# Nanobody side chains against the thioredoxin domain of DnaJC10

The target is a thioredoxin domain of DnaJ homolog subfamily C member 10 from Xenopus laevis, and the binder is a nanobody.

Target sequence: HVITLGPTNFPGKDRDTWLVDFFAPWCPPCRALLPELRIASKRLFGQIKFGTLDCTIHEGLCNMHNIRAYPTTVVFNHSNIHEYAGHNNAEEILEFIEDL

Starting nanobody: EVQLVESGGGLVQPGGSLTLSCAASGFTFSINSMAWYRQAPGKKRELVAGIDSEDRTYYMDSVKGRFTISRDNAKNSVYLQMNSLRAEDTAVYYCATYLRVPSSNPRTRTYKILWGQGTLVTVSS

Predicted starting complex, target first:
């Protein structure tokens, strides 16, 4: 399941690993990515939490994470931050996560 | 040696003011976003304010209008001016940034969050 994120539920909590899709609603690649996230989230259910953050609503939070393009996929794993720079499909996203 | 060192914490009465400072060393300060977090006893660490390399700022809702973040790239320092302090602002305040670290995967950009040791702010009568 993919969770809608905002400042109050944004990752930074204790032990959970999160994959976050930083997006804008007007962005065609962002709309294409969402079904891929749903596929990946089912495959990793119970292991990694998936969320989306709307940067048109939460502009400041996105700026603080140096989000300059949409979509941007980032894994938050305790003190480590892993920005994904590959193609936006479920299989490559799953491989990215497995290689971490 | 890469580090962040906070200072300026202390005991202050409600309605009072404090200025926190964070001195950075061992990395290119001017291109990094800098942030202040806080952690009250029994609470999760939360983002309070941030400033990016273009001086764009972020504040959590409860501190807007009371706190001001600023940076001085010549001194490799970030500051948090805290005004109109309340008991709820009592916490250990941490300076933080994301540092780029080597990644074994060419499709990945990896960052490690760097924390300072923290400085205690106590707001009490």
């Amino acid at each position: 399941h993919v969770i809608t994120l905002g400042p109050t539920n944004f990752p930074g909590k204790d032990r959970d690993t999160w994959l976050v899709d930083f997006f804008a609603p007007w962005c065609p690649p962002c709309r294409a990515l969402l079904p891929e996230l749903r596929i990946a989230s089912k495959r990793l259910f119970g292991q990694i939490k998936f969320g989306t953050l709307d940067c048109t609503i939460h502009e400041g939070l996105c700026n603080m994470h140096n989000i300059r393009a949409y979509p941007t996929t980032v894994v938050f794993n305790h003190s480590n931050i892993h920005e994904y720079a590959g193609h936006n499909n479920a299989e490559e996203i799953l491989e990215f996560i497995e290689d971490l | 040696e890469v580090q962040l060192v906070e200072s300026g914490g202390g005991l202050v009465q409600p309605g009072g003011s404090l200025t926190l400072s964070c001195a950075a060393s061992g990395f290119t300060f001017s291109i990094n976003s800098m942030a202040w977090y806080r952690q009250a006893p029994g609470k999760k660490r939360e983002l309070v304010a941030g400033i990016d390399s273009e001086d764009r700022t972020y504040y959590m809702d409860s501190v807007k209008g009371r706190f001001t973040i600023s940076r001085d790239n010549a001194k490799n320092s970030v500051y948090l001016q805290m005004n109109s302090l309340r008991a709820e602002d009592t916490a250990v305040y941490y300076c933080a940034t994301y540092l780029r670290v080597p990644s074994s995967n060419p499709r990945t950009r990896t960052y490690k969050i760097l924390w300072g040791q923290g400085t205690l702010v106590t707001v009490s009568s």

Both chains are numbered sequentially, without an antibody scheme. The site on the target includes a helical stretch from Glu59 to His65, the loop residue Asn66, and a strand from Asn80 to Glu83, flanked by Ser79 and Ala85. Phe96 contributes from another helix.

Each round makes one swap in the working design, the best nanobody so far. All structures and changes in binding here are computed from modelled complexes, and none is measured.

## The CDR3 pairing and the CDR1 and CDR2 rim

Round 1 swaps Arg109 to Tyr in CDR3, and predicted binding is weaker. The arginine pairs its backbone with target Glu83, lies against that residue and forms a salt bridge with it. The tyrosine variant cannot be placed reliably on the target, so loss of the charge pair is only a plausible cause. Arg109 stays.

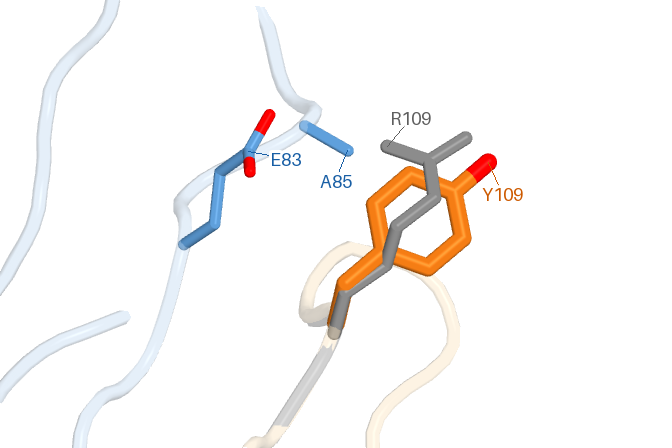
Arg109 to Tyr, with the old side chain in gray, the new one in orange, and target Glu83 and Ala85 in blue. In every panel, a dashed line is a polar contact in that particular model; the discussion ignores those that don't recur across predictions.

In round 2, Ser33 to Tyr in CDR1 is predicted to impair binding severely. The serine hydrogen-bonds to target Asn66, while tyrosine yields no trustworthy complex. A phenol ring probably needs more room than this position offers, and serine is retained.

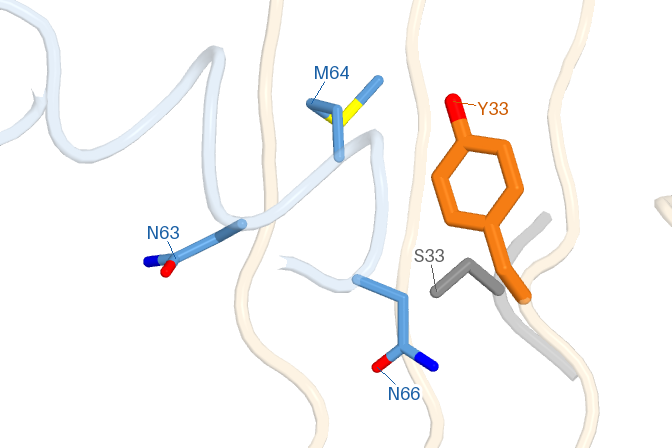
Ser33 to Tyr beside target Asn63, Met64 and Asn66.

Round 3 takes Arg56 to Tyr in CDR2, and the predicted effect is negative. The arginine sits near target Arg68, so removing its charge might be expected to relieve repulsion. Yet the variant has no dependable binding geometry, and the swap is dropped.

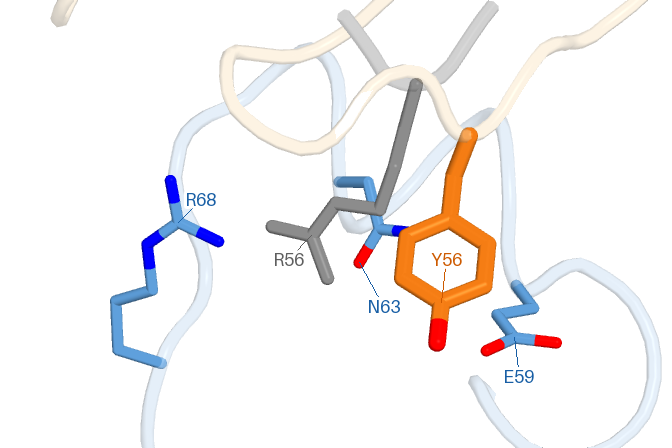
Arg56 to Tyr with target Glu59, Asn63 and Arg68.

Round 4 tries Arg56 to Leu, and the modelled interface deteriorates. Leucine removes the positive charge near target Arg68 without adding a ring, but its complex is also uncertain. Arg56 stays, a reminder that neighboring like charges do not guarantee a gain from neutralizing one.

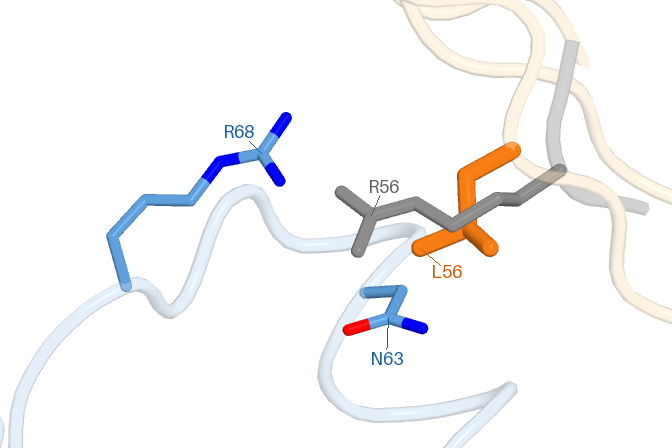
Arg56 to Leu near target Asn63 and Arg68.

## Between the target's helix and strand

In round 5, Tyr98 to Met at the start of CDR3 is predicted to improve binding. The tyrosine hydrogen-bonds to target His65 and rests against both His65 and Ile81, spanning helix and strand. Methionine gives up the hydrogen bond but keeps that packing. Elsewhere, binder Ile113 gains contact with target Ile81, and binder Arg56 is no longer close to target Arg68. A slimmer, flexible side chain may let the surfaces settle together more comfortably. Met98 enters the working design.

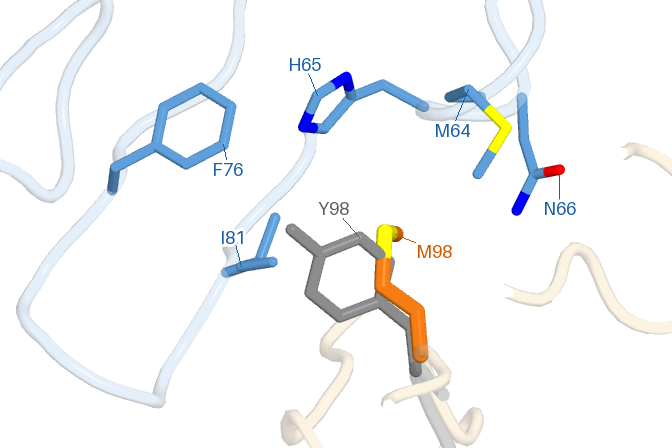
Tyr98 to Met among target Met64, His65, Asn66, Phe76 and Ile81.

## Around the edges of the site

Round 6 revisits Arg56 to Tyr, now alongside Met98, and predicted binding is much weaker. Here the arginine only grazes target Asn63, whereas tyrosine hydrogen-bonds to target Glu59. In the nanobody framework, Arg45 comes against target Lys13 and Lys44 loses its hydrogen bond to that residue's backbone. These exchanges do not readily explain so large a penalty. Arg56 is kept.

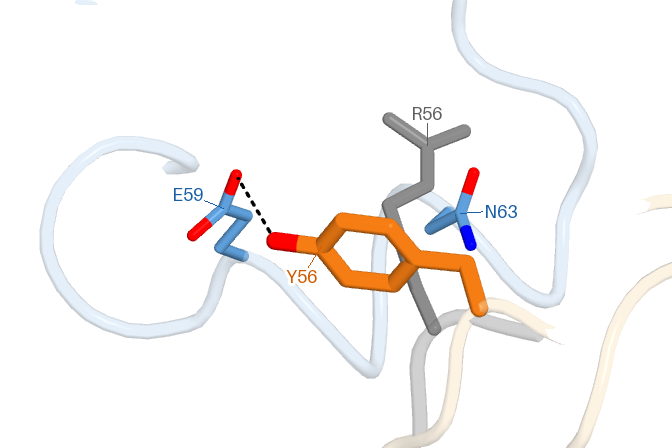
Arg56 to Tyr beside target Glu59 and Asn63.

For Lys112 to Asn in CDR3, the swap of round 7, the predicted effect is strongly negative. Either side chain merely brushes target Ser79 and Asn80, although binder Ser33 loses its packing against target Met64. The local contacts leave the result unexplained, and lysine remains.

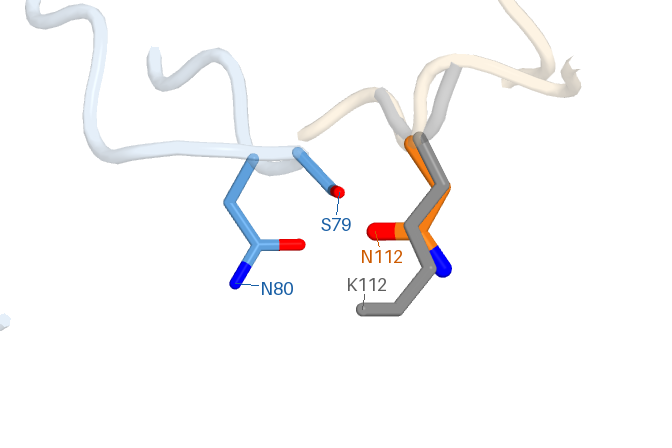
Lys112 to Asn next to target Ser79 and Asn80.

Round 8 changes Arg109 to Gly, and the modelled interface deteriorates sharply. In the working design, arginine makes a backbone hydrogen bond with target Glu83 and also packs against it. The glycine variant has no reliable placement and is set aside. Glycine could form the same backbone bond in principle, but it removes the side chain and may leave this segment too flexible.

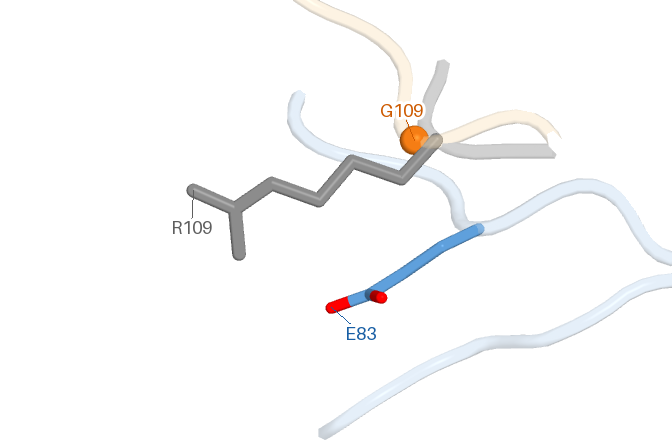
Arg109 to Gly opposite target Glu83.

With Ser33 to Phe in round 9, predicted binding is far weaker. The serine now lies against target Met64, and no credible complex emerges with phenylalanine. Since both Phe and Tyr fare badly here, ring bulk is a likelier cause than the presence or absence of a hydroxyl. Ser33 stays.

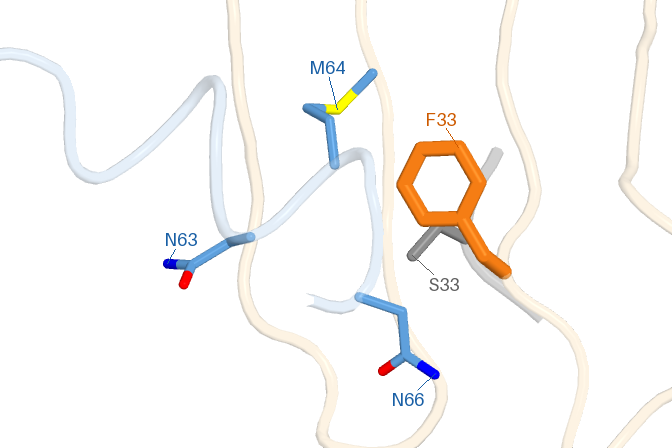
Ser33 to Phe with target Asn63, Met64 and Asn66.

Round 10 swaps Ile113 to Asn in CDR3, and predicted binding is essentially unchanged. The backbone hydrogen bond to target Ser79 survives, while packing against target Ile81 disappears, as do the contacts of binder Lys44 with target Lys13. Those lost contacts appear to matter little in this setting. With no clear gain, the working design keeps isoleucine.

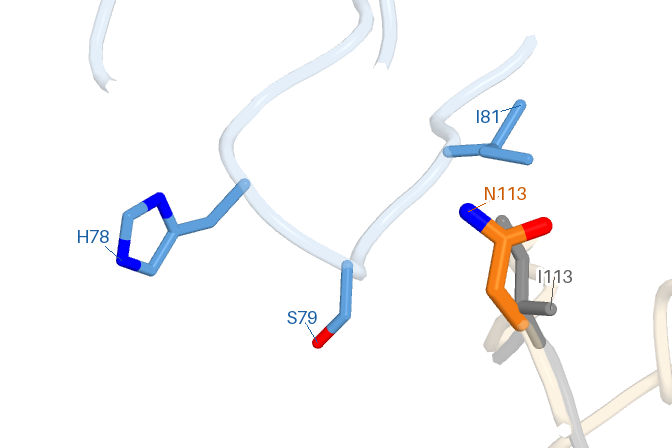
Ile113 to Asn near target His78, Ser79 and Ile81.

In round 11, Tyr58 to Asn in CDR2 is predicted to impair binding greatly. Both residues touch Gly60 on the target helix, but the surroundings shift. Binder Lys44 loses its hold on target Lys13, which now meets binder Trp115, and binder Arg45 and Arg56 approach the like-charged target Lys13 and Arg68, respectively. A broad ring may cover the exposed helix surface at a glycine better than a small amide, helping to orient the nanobody. Tyr58 is retained.

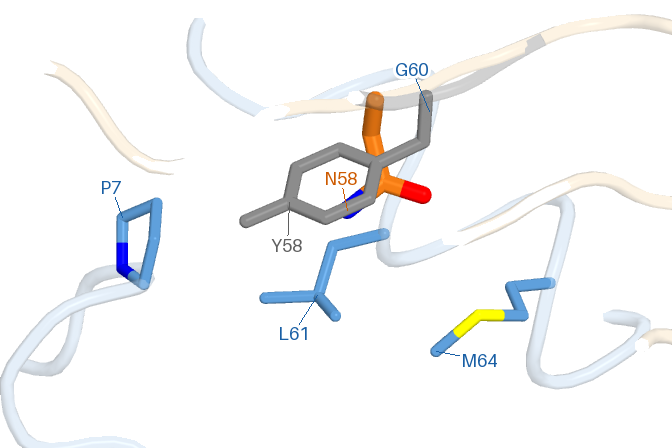
Tyr58 to Asn with target Pro7, Gly60, Leu61 and Met64.

## From the base of CDR3 along the paired strand

Round 12 takes Met98 to Trp, with a large negative predicted effect. Methionine fits against target His65 and Ile81, whereas the tryptophan variant cannot be positioned with confidence. The rigid indole is probably too large for the space between helix and strand, and Met98 stays.

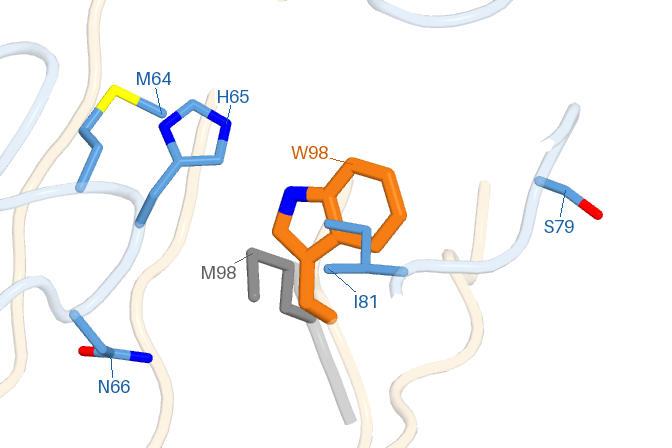
Met98 to Trp among target Met64, His65, Asn66, Ser79 and Ile81.

Round 13 tries Arg109 to Leu, and predicted binding is weaker. Leucine preserves both the backbone bond and the packing with target Glu83, so the contacts alone give no explanation. Arginine, which is kept, may benefit from attraction to the glutamate even when no direct salt bridge is modelled.

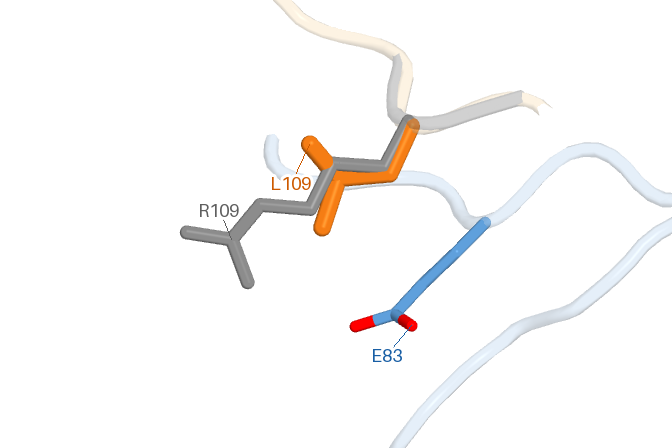
Arg109 to Leu opposite target Glu83.

With Arg109 to His in round 14, the modelled interface deteriorates. Histidine holds the backbone bond to target Glu83 but no longer packs against it. Together with the Tyr, Gly and Leu variants, this suggests a preference for a long, positively charged side chain, since histidine is shorter and mostly neutral. Arginine remains.

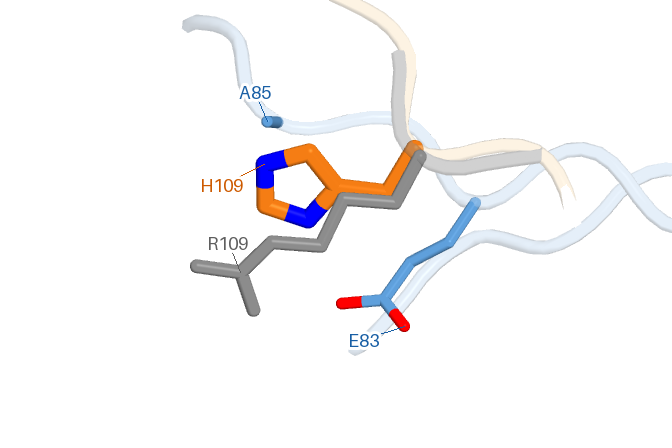
Arg109 to His beside target Glu83 and Ala85.

In round 15, Tyr111 to Gln in CDR3 is predicted to impair binding. Both residues pair through the backbone with target Ile81, but only tyrosine also lies against it. The ring presumably covers this nonpolar side chain better than a polar amide does, and the swap is not taken forward.

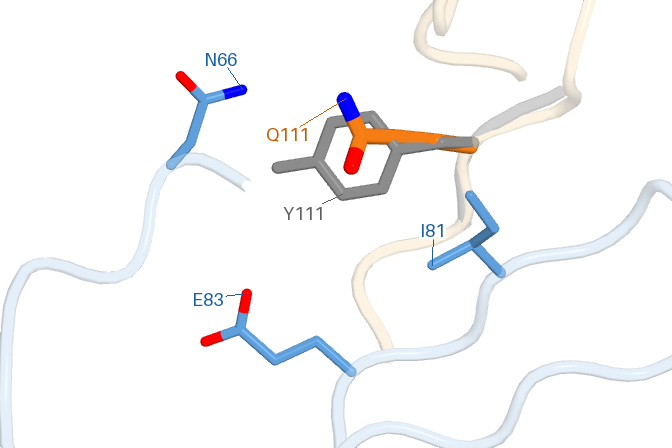
Tyr111 to Gln with target Asn66, Ile81 and Glu83.

Round 16 swaps the neighboring Thr110 to Ser, and predicted binding is stronger. Serine keeps the hydrogen bond to target His82 while shedding threonine's packing against it. The hydroxyl seems to be the useful part, and the extra methyl may hinder the fit, although the contacts do not establish that. Ser110 joins Met98 in the working design.

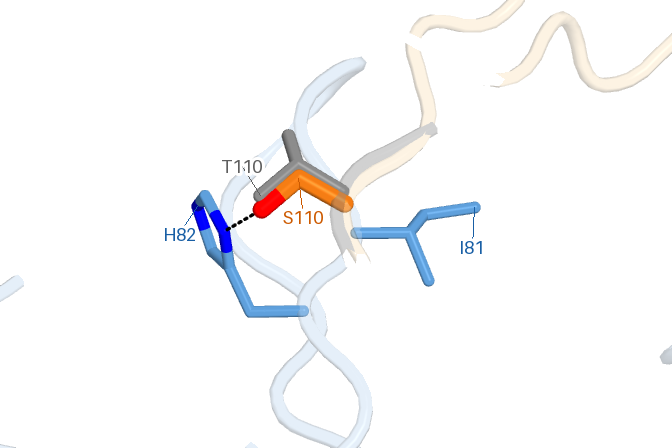
Thr110 to Ser next to target Ile81 and His82.

## The helix face around target Met64

Round 17 changes Met98 to Phe, and the predicted effect is negative. Phenylalanine keeps contact with target His65 and Ile81 and adds Met64. Binder Leu47 also reaches Met64, and binder Ser33 hydrogen-bonds to its backbone, so added contacts need not mean a better design. Methionine outperforms Tyr, Trp and Phe here, perhaps because it adapts to a space that suits a rigid ring poorly, and it stays.

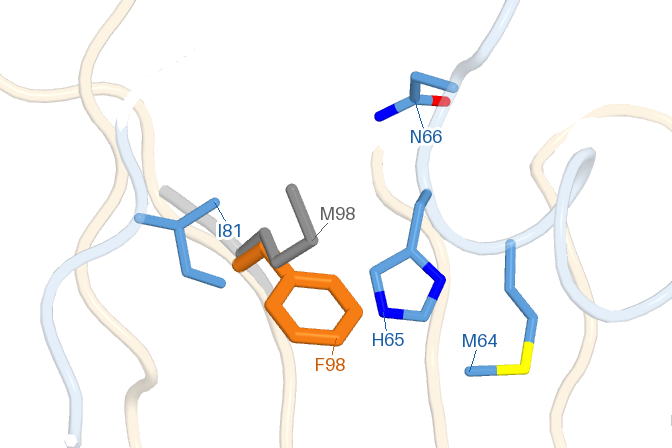
Met98 to Phe among target Met64, His65, Asn66 and Ile81.

Round 18 takes Gly50 to Val in CDR2, and the modelled interface improves. Glycine scarcely reaches target Met64, whereas valine nestles against Gly60, Asn63 and Met64. Binder Ala35 and Tyr37 also close in on Met64, and binder Ser33 gains a hydrogen bond to Asn63. In exchange, binder Tyr111 loses its packing with target Ile81, and binder Ile113 loses its backbone bond and packing with target Ser79. Valine probably fills a gap and helps bury the target's methionine, outweighing those losses. Val50 is carried forward.

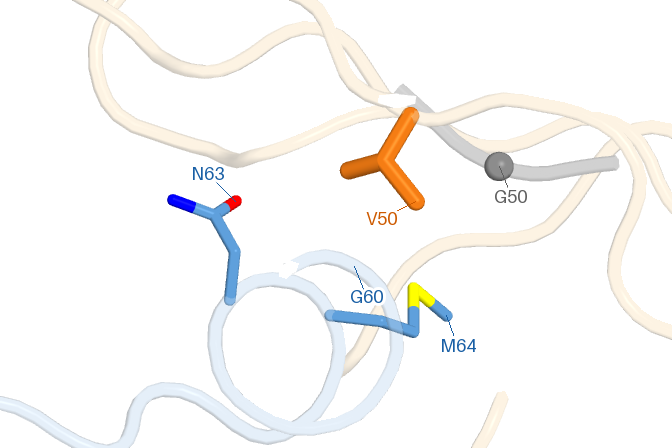
Gly50 to Val facing target Gly60, Asn63 and Met64.

## The whole interface

The best design of the run combines Tyr98 to Met, Thr110 to Ser and Gly50 to Val. Its predicted binding is much stronger than that of the starting nanobody, and its interface is modelled with confidence.

Final nanobody: EVQLVESGGGLVQPGGSLTLSCAASGFTFSINSMAWYRQAPGKKRELVAVIDSEDRTYYMDSVKGRFTISRDNAKNSVYLQMNSLRAEDTAVYYCATMLRVPSSNPRTRSYKILWGQGTLVTVSS

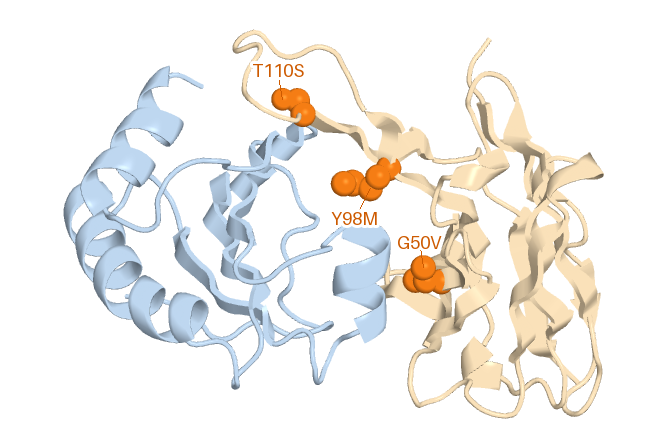
The final complex, with the target in pale blue, the nanobody in pale orange, and the changed side chains Val50, Met98 and Ser110 as orange spheres.

On the target's helix, the predictions favor a close, largely nonpolar cover. Binder Ala35, Tyr37, Val50 and Met98 surround target Met64, while binder Leu47, Val50 and Tyr58 lie over target Gly60. Among the residues tried, that means a compact hydrophobic side chain at 50, a flexible one at 98 and an aromatic ring at 58. Binder Ser33 and Asp52 supply small polar partners for target Asn63.

Along the strand, the predictions favor CDR3 pairing through the backbones of Arg109 and Tyr111 with target Glu83 and Ile81. Side chains still matter there, with a long positive one preferred at 109, an aromatic one at 111, and a small hydroxyl at 110 for target His82. At the ends of this segment, binder Thr108 meets target Phe96, and binder Lys112 hydrogen-bonds to target Ser79 and Asn80. Position 113 looks more tolerant, on the evidence of one swap.

The predictions argue against aromatic rings at binder positions 33 and 98, against short amides in place of Tyr58, Tyr111 or Lys112, and against giving up Arg109. They also favor keeping Arg56 over Tyr or Leu, although its contacts do not reveal why.